The starting design is a 93-residue minibinder that lays two helices against xanthine dehydrogenase from Bacillota, of which the sequence here may be one domain. All the structures and effects described come from computational prediction, not from measurement.

Target sequence: MEFLRTLKALKESGTYRDNIIITVMTGDYANSKAIVSQGEITYTNNEKYNWKSIIGIIPKNKKSQLVEMNGEKIYIEFMKNKYSVVVCGAGHISISIIKMCNLLDLPVTVIDDRITFVNNAINAGADFTVCEPFEKALDTINGDSSTFFIIVTRGHRYDQECLKKIINKDNAYIGMIGSKVRVGKVLNGLEEEGISRDKLNKVYTPIGLDIGAETPAEIAVAIMAQIIDVKNKETGSSTYSDELLDGIMDESVKKIPKALVTIVSRKGSAPREVGTKMAVLKDGTMIGTIGGGCVEAGIRQVAFSSMDQSVSKLVQVDMTGREAEDEGMVCGGIVEIFVEPLI

Starting design: MERIYLLLRRYRKDRKRRRLLNRFFFSVYSKDFEFLDQVTREEMQEVVDFLREVRRRGDREGMEAIRDHFRENLDGEEARELARRARARLAAR

Predicted complex (target, then binder):
Amino acid sequence: MEFLRTLKALKESGTYRDNIIITVMTGDYANSKAIVSQGEITYTNNEKYNWKSIIGIIPKNKKSQLVEMNGEKIYIEFMKNKYSVVVCGAGHISISIIKMCNLLDLPVTVIDDRITFVNNAINAGADFTVCEPFEKALDTINGDSSTFFIIVTRGHRYDQECLKKIINKDNAYIGMIGSKVRVGKVLNGLEEEGISRDKLNKVYTPIGLDIGAETPAEIAVAIMAQIIDVKNKETGSSTYSDELLDGIMDESVKKIPKALVTIVSRKGSAPREVGTKMAVLKDGTMIGTIGGGCVEAGIRQVAFSSMDQSVSKLVQVDMTGREAEDEGMVCGGIVEIFVEPLI
Amino acid sequence: MERIYLLLRRYRKDRKRRRLLNRFFFSVYSKDFEFLDQVTREEMQEVVDFLREVRRRGDREGMEAIRDHFRENLDGEEARELARRARARLAAR
């Protein structure tokens, strides 16, 4: 399917962009799709559909959900890039941060204009380094809603320079090293220069959890613990995972009819989140899961029908009673599932 | 270095490949040719394969970033030395 190929190419581009996928689920335009980036349509399979009216109602809470407009059900899906870390400064704290990012499988970029310190960061396992003055590097490094910025430079003037460049970037986290007194002076100075106090109040500073950390390594632990807390409290919608896309596009199954299955709403107790996806192949192969048991058994038949008829379907699966009892499972929810044929 | 950063982010890679490529372009910037004496044949081939991939995709911005990176950081003698060490690594067994 051209949409999935476009989406895979977009994911592989490596750009700092949050994307929104809009799918019409009912009505004459069912299975019409658009990809929106920064308010602009970057892809659609139906240029005649009024996408601008849908863009105007995209939920601000960034939660993937069904909405209704003009009698149609429309699924709005918020995609996030993989989490990544940008460290300003390549000193002793940064070395420990890099090693922990490696342990946690978090890609890490390190900025410092001093060749020796950048070399130390590379040797510690930084995925990327930018050996330039902070201002120049940060003019190039954009952020997205999955980017964690850590400011731990060699001096408070450089810390302030970094924060000034970062404060208006999209991010999941901005943290800055410093004593409470020094931090207060930096934030007040930036407010006087016209930076919003609301944005400044979101900065984690002094950086890290208050655990009595003293050594550079202990300070790095405090920082990384704070980042994990923020990361795991963020609600990201389920996305088109690499495993799902790679499985669908694998040459060995290229000619096997497929359907894509997405949970698009739920009420009550359900095994998986909204946005969870699975592919069903005509040969019975499944890629991914939407929760196992009664949900998957019931949806296989719908998926085969969707493949055979080349028609998308929005179905309700009620797990509150009859279906749960038949499968011998304890399920207590109702889900809506969108089933779409893949070419 | 920032243009190389943007380039490397555009190419899907496992973590080992990303570190190798980042180290290679940094060694050009820092003139640390000792890195080239330490890479395996397979690692040097991976660098060559990456450079070919950028050309194969028709990535004009990437090709310009690579060319400018070498031009800005290496003189003619240094460029020849880099090429010599790279060829030696590719020939090693």

The binder's first helix sets Y5 against target T109, F128, V130 and I141, with binder L8 and R9 also resting on F128. Near the start of that helix, E2 and L6 meet target T140. The second helix presents R15, R18 and R19 to a polar, acidic area around target N102, D105 and D127. Further along it, N22 hydrogen-bonds to the target strand at T129, while R23, F26 and Y29 cover the target helix that carries I115 and I122.

The R19→K variant looks like a better binder than the starting design in the prediction. The binder's arginine hydrogen-bonds to target N102 and the backbone of G125. Lysine keeps both bonds and also lies against target D127. Its slimmer, still positive side chain may fit more easily beside that acidic residue. The change is kept, and this variant becomes the working design.

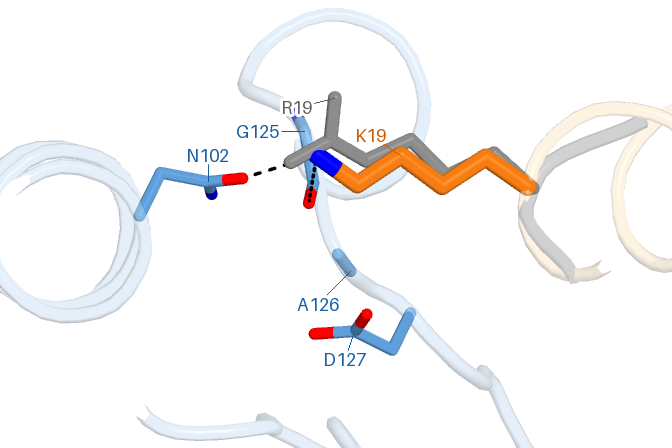
R19→K is shown beside target N102, G125 and D127, with the old side chain gray, the new one orange and the target's residues blue. Here and below, any dashes link polar atoms that lie close in one sampled model; only those that persist from model to model count as bonds in the text.

With F26→Y, the binder is predicted to grip the target far less well than the working design does. The phenylalanine sits in a mostly nonpolar patch formed by target I115, V118, N119, I122 and C131. Tyrosine adds only a hydroxyl, yet the variant cannot be placed reliably on the target. The patch may lack room or a partner for that hydroxyl, and the binder keeps F26.

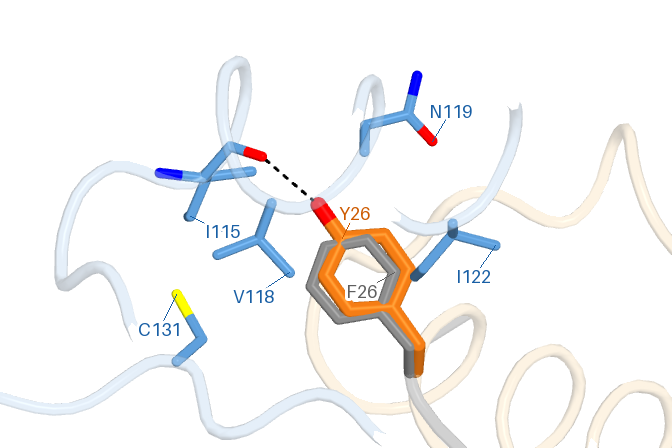
F26→Y is shown among target I115, V118, N119, I122 and C131.

Another change is made at the same position: F26→W. The outcome for predicted binding is a large decline. Tryptophan touches the same target residues as phenylalanine and adds a hydrogen bond to N119. Elsewhere, however, binder Y29 loses its bond to the backbone of target C131, and binder M1 loses its backbone bond to target E132. The larger ring probably disturbs how the binder seats, and the change is dropped.

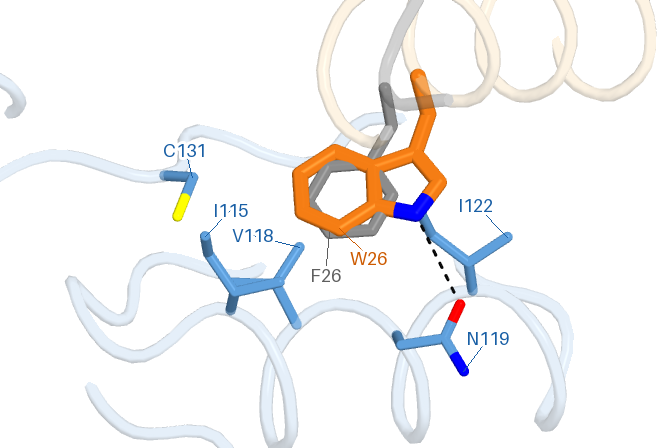
F26→W is shown with target I115, V118, N119, I122 and C131.

The Y5→K variant is modelled as a much worse binder than the working design. The tyrosine does two jobs, spreading its ring over target T109, F128, V130 and I141 and hydrogen-bonding to target Y16. No dependable bound arrangement emerges with lysine. A flexible, charged chain is presumably a poor match for this largely hydrophobic surface, so binder Y5 stays.

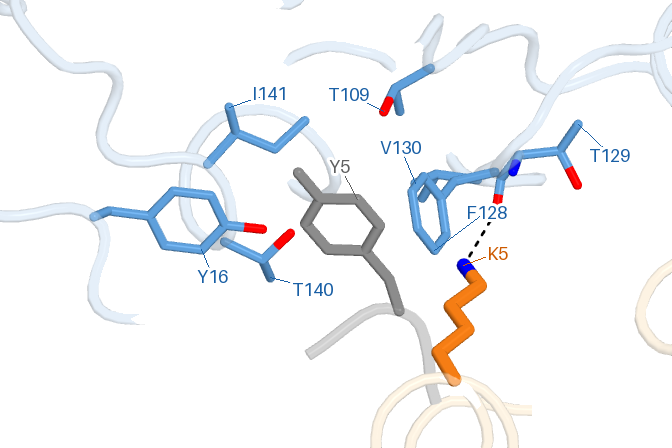
Y5→K is shown near target Y16, T109, F128, V130 and I141.

With R18→F, the binder is expected to hold the target far more weakly. The arginine forms a salt bridge with target D127 and leans on target F128. Phenylalanine could in principle meet the aromatic neighbour, but it cannot pair with a carboxylate. Loss of that pairing is a plausible cause, although the variant's position is too uncertain to show new contacts. The working design retains R18.

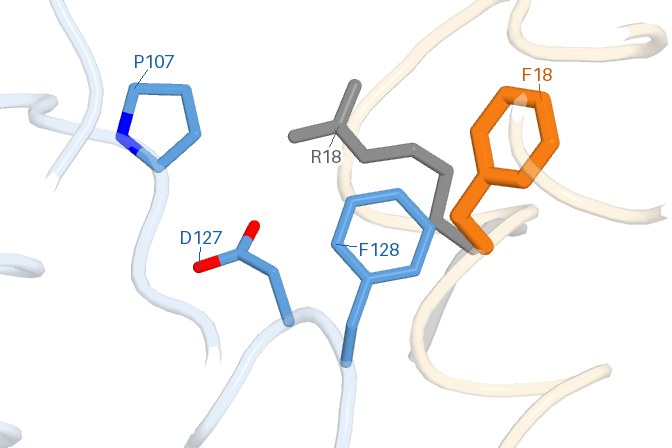
R18→F is shown beside target P107, D127 and F128.

A change is made in the loop between the two binding helices: R12→P. The computed outcome for binding is an improvement. The arginine hydrogen-bonds to the backbone of target K11, whereas proline rests against target E12 and S13. Binder R15 also gains a hydrogen bond to target N102, and binder R10 loses contact with target S13. Proline restricts the backbone and may hold the loop in a shape that presents the second helix well. P12 joins K19 in the working design.

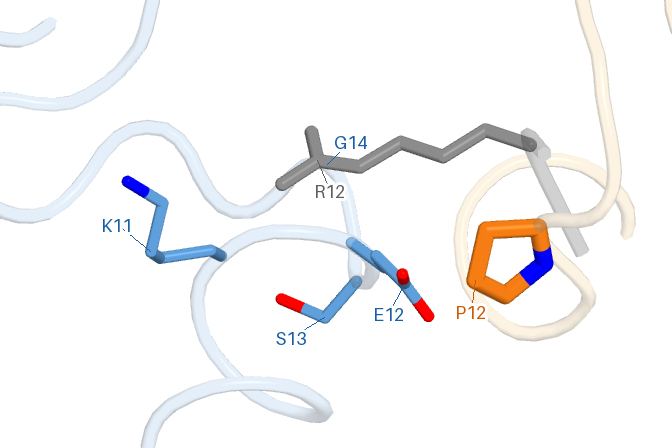
R12→P is shown alongside target K11, E12, S13 and G14.

The Y5→L variant looks, as modelled, like a far worse binder than this updated working design. Leucine still reaches target F128 and I141, but gives up T109, V130 and the hydrogen bond to Y16. Binder M1 loses its backbone bond to target E132, and binder L6 and P12 come away from target T140 and E12, respectively. Hydrophobic character alone seems insufficient without the reach and hydroxyl of tyrosine, so the change is set aside.

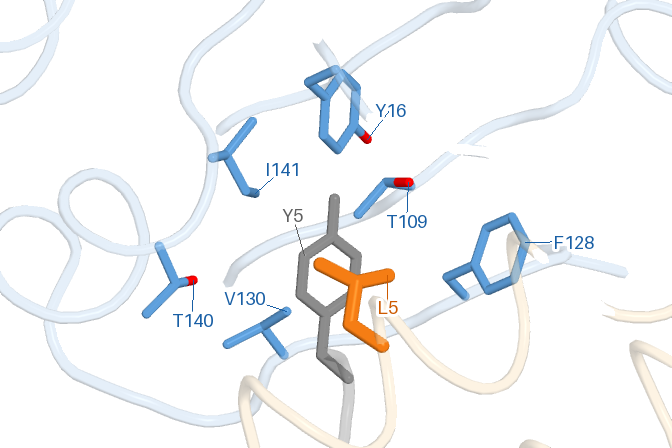
Y5→L is shown with target Y16, T109, F128, V130 and I141.

With R23→V, the binder's predicted grip is much weaker. In the working design, the arginine lies along target I122 and hydrogen-bonds to target N123, in place of N119, its partner at the start. Valine only grazes I122 and has no polar end to offer. Its short, branched side chain is also less favourable in a helix, which may add to the cost. Binder R23 is retained.

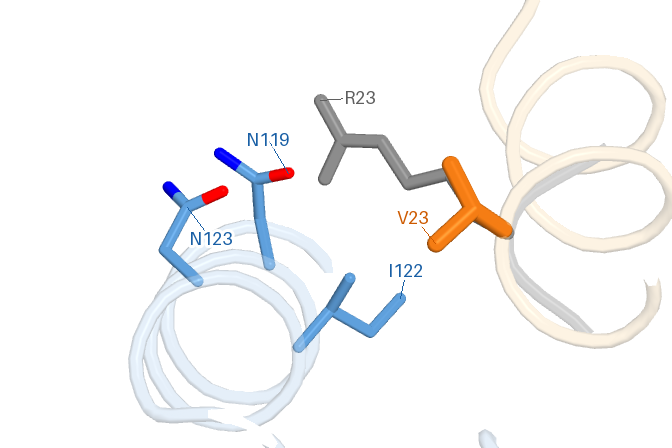
R23→V is shown next to target N119, I122 and N123.

The next design changes the neighbouring position: N22→E. The result is a steep fall in computed binding. The asparagine contacts target F128 and hydrogen-bonds to both the backbone and the side chain of target T129. Its amide can donate and accept hydrogen bonds, whereas glutamate only accepts, is longer and would bring negative charge near target D127. These explanations remain inferences, since the variant has no trustworthy placement. The binder keeps N22.

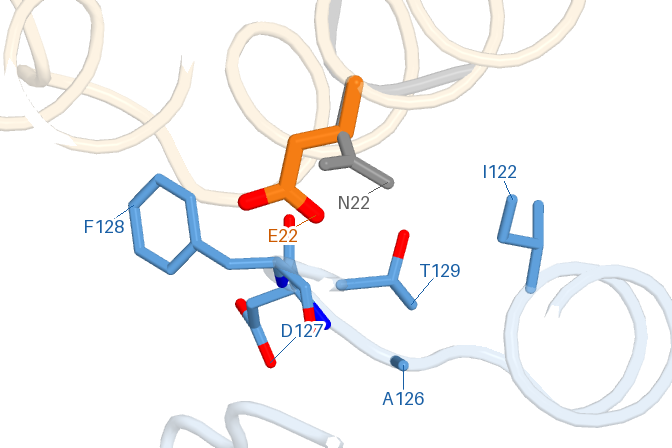
N22→E is shown with the variant laid onto the earlier design's pose, near target I122, D127, F128 and T129.

The L6→R variant is predicted to be a far poorer binder than the working design. Leucine sits against target T140, while arginine makes only glancing contact there and gains no other partner. A compact nonpolar side chain may suit this spot better than a long charged one, though so small a difference in contacts does not fully explain so large a loss. Binder L6 stays.

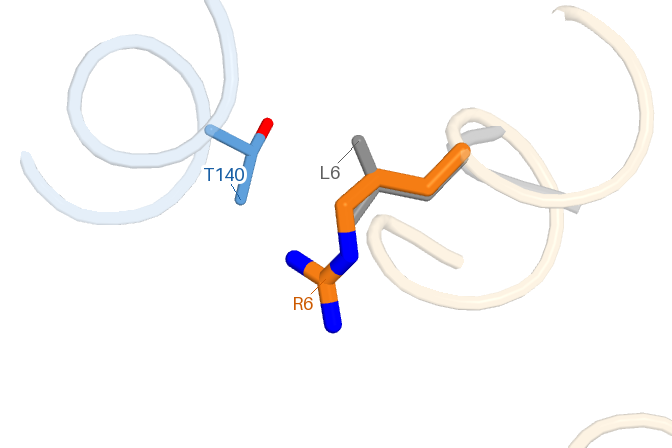
L6→R is shown beside target T140.

With Y5→V, the modelled binder grips the target much less well. Of the tyrosine's partners, valine keeps only target F128. Binder M1 loses its backbone bond to target E132, binder E2 its salt bridge to target K136, and binder F26 its contact with target C131. New contacts from binder L6 to target Y16, and from binder R15 and N22 to target D127, apparently do not compensate. As with leucine, the side chain seems too small for the surface, and tyrosine remains.

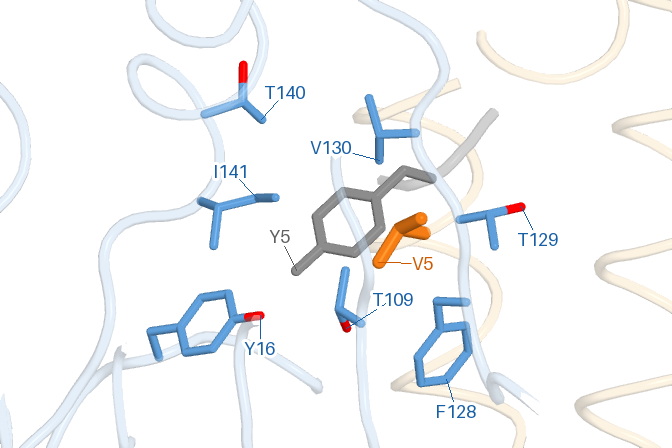
Y5→V is shown among target Y16, T109, F128, V130 and I141.

A change is made near the binder's N-terminus: E2→T. The outcome is an improvement in predicted binding. The glutamate forms a salt bridge with target K136, but also lies close to the like charge of target E132. Threonine gives up the bridge while still touching target K136 and T140. Binder M1 now settles against target E132, and binder P12 loses contact with target E12. Relief of the repulsion probably outweighs the lost bridge, and T2 is carried into the working design.

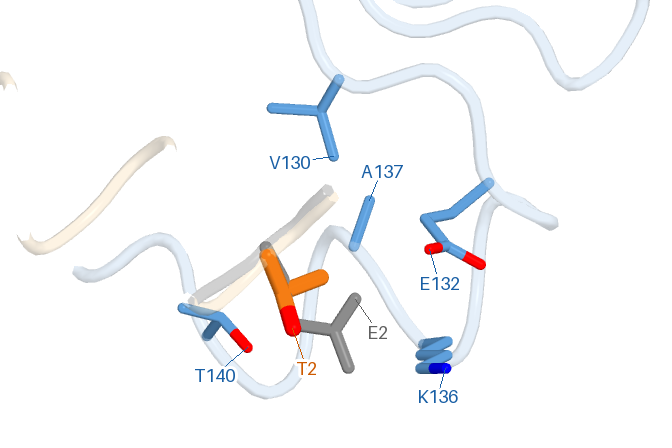
E2→T is shown with target E132, K136, A137 and T140.

The R15→Y variant looks like a worse binder than the new working design in the prediction. The arginine forms salt bridges with target D105 and D127 and hydrogen-bonds to target N102 and the backbone of L106. Tyrosine merely brushes D127, and binder M1 no longer rests against target E132. A bulky ring may sit awkwardly in this polar area, and the change is not kept.

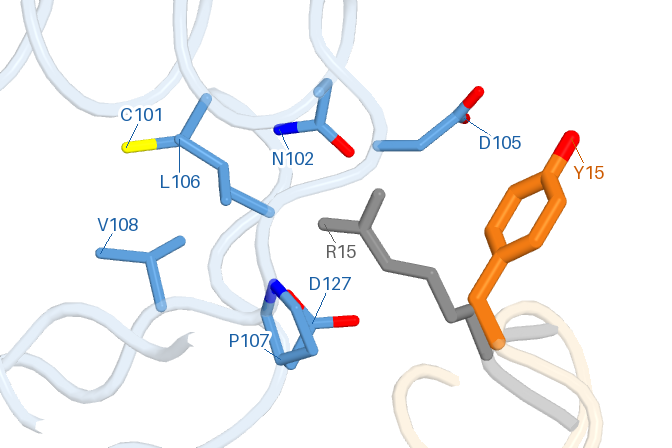
R15→Y is shown near target N102, D105, L106 and D127.

With F26→N, the binder's computed hold on the target is far weaker. Asparagine hydrogen-bonds to target N119 and touches I122, but loses the phenylalanine's contacts with target I115, V118 and C131. Binder P12 regains contact with target E12, to no evident benefit. Together with the tyrosine and tryptophan designs, this suggests that the patch needs nonpolar coverage of a particular size more than an extra hydrogen bond. The binder keeps F26.

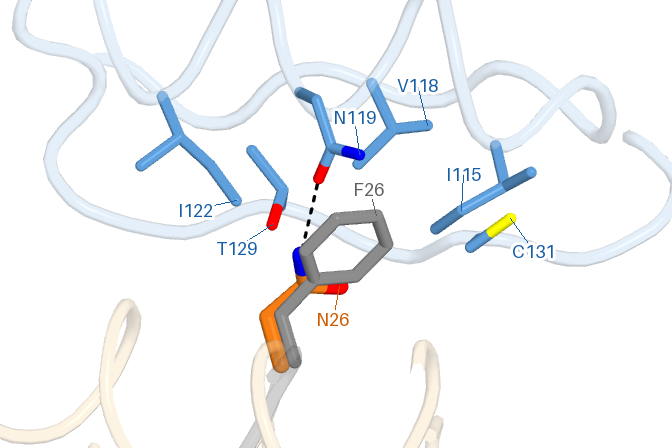
F26→N is shown amid target I115, V118, N119, I122 and C131.

A change is made to the binder's second helix: R15→G. The outcome for predicted binding is about the same as for the working design. Glycine loses the arginine's salt bridges and hydrogen bonds and scarcely reaches target D127, while binder R18 gains contact with target P107. The contacts do not explain why this costs so little. The arginine's bonds may bring little net gain over its interactions with water, in which case the tyrosine design would have suffered mainly from its ring. The working design keeps R15.

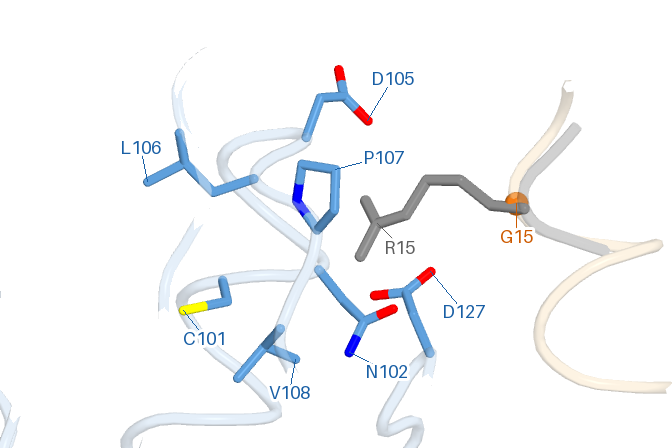
R15→G is shown with target N102, D105, L106, P107 and D127.

The best design overall carries E2→T/R12→P/R19→K. It is predicted to bind far better than the starting design, and its interface is modelled with confidence.

Final design: MTRIYLLLRRYPKDRKRRKLLNRFFFSVYSKDFEFLDQVTREEMQEVVDFLREVRRRGDREGMEAIRDHFRENLDGEEARELARRARARLAAR

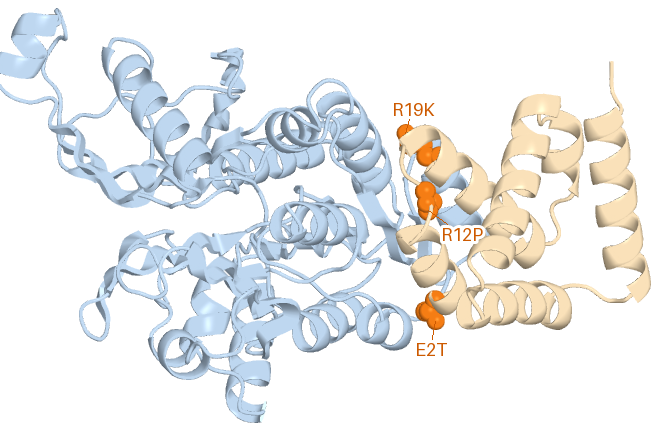
The whole final complex is shown with the target pale blue, the binder pale orange and the side chains that differ from the start as orange spheres.

The predictions favor a binder anchored by two aromatic residues: tyrosine at position 5, covering the surface around target F128 and bonding to Y16, and phenylalanine at position 26, fitted among target I115, V118 and I122. In support, they favor binder N22 to bond with target T129, binder R18 to pair with target D127, binder R23 to reach across target I122, and binder L6 against target T140. At the edges of the interface, they prefer a small neutral threonine at binder position 2, proline in the loop at 12 and lysine at 19.

The changes to avoid are smaller or charged side chains at binder position 5, larger or more polar ones at 26, and acidic ones at 2 or 22, where the target already has negative charge nearby. Arginine at 6, phenylalanine at 18 and valine at 23 are also strongly disfavored. Binder position 15 accepts glycine about as well as arginine, though not tyrosine, so its rich set of contacts appears to carry less of the predicted binding than the structure suggests.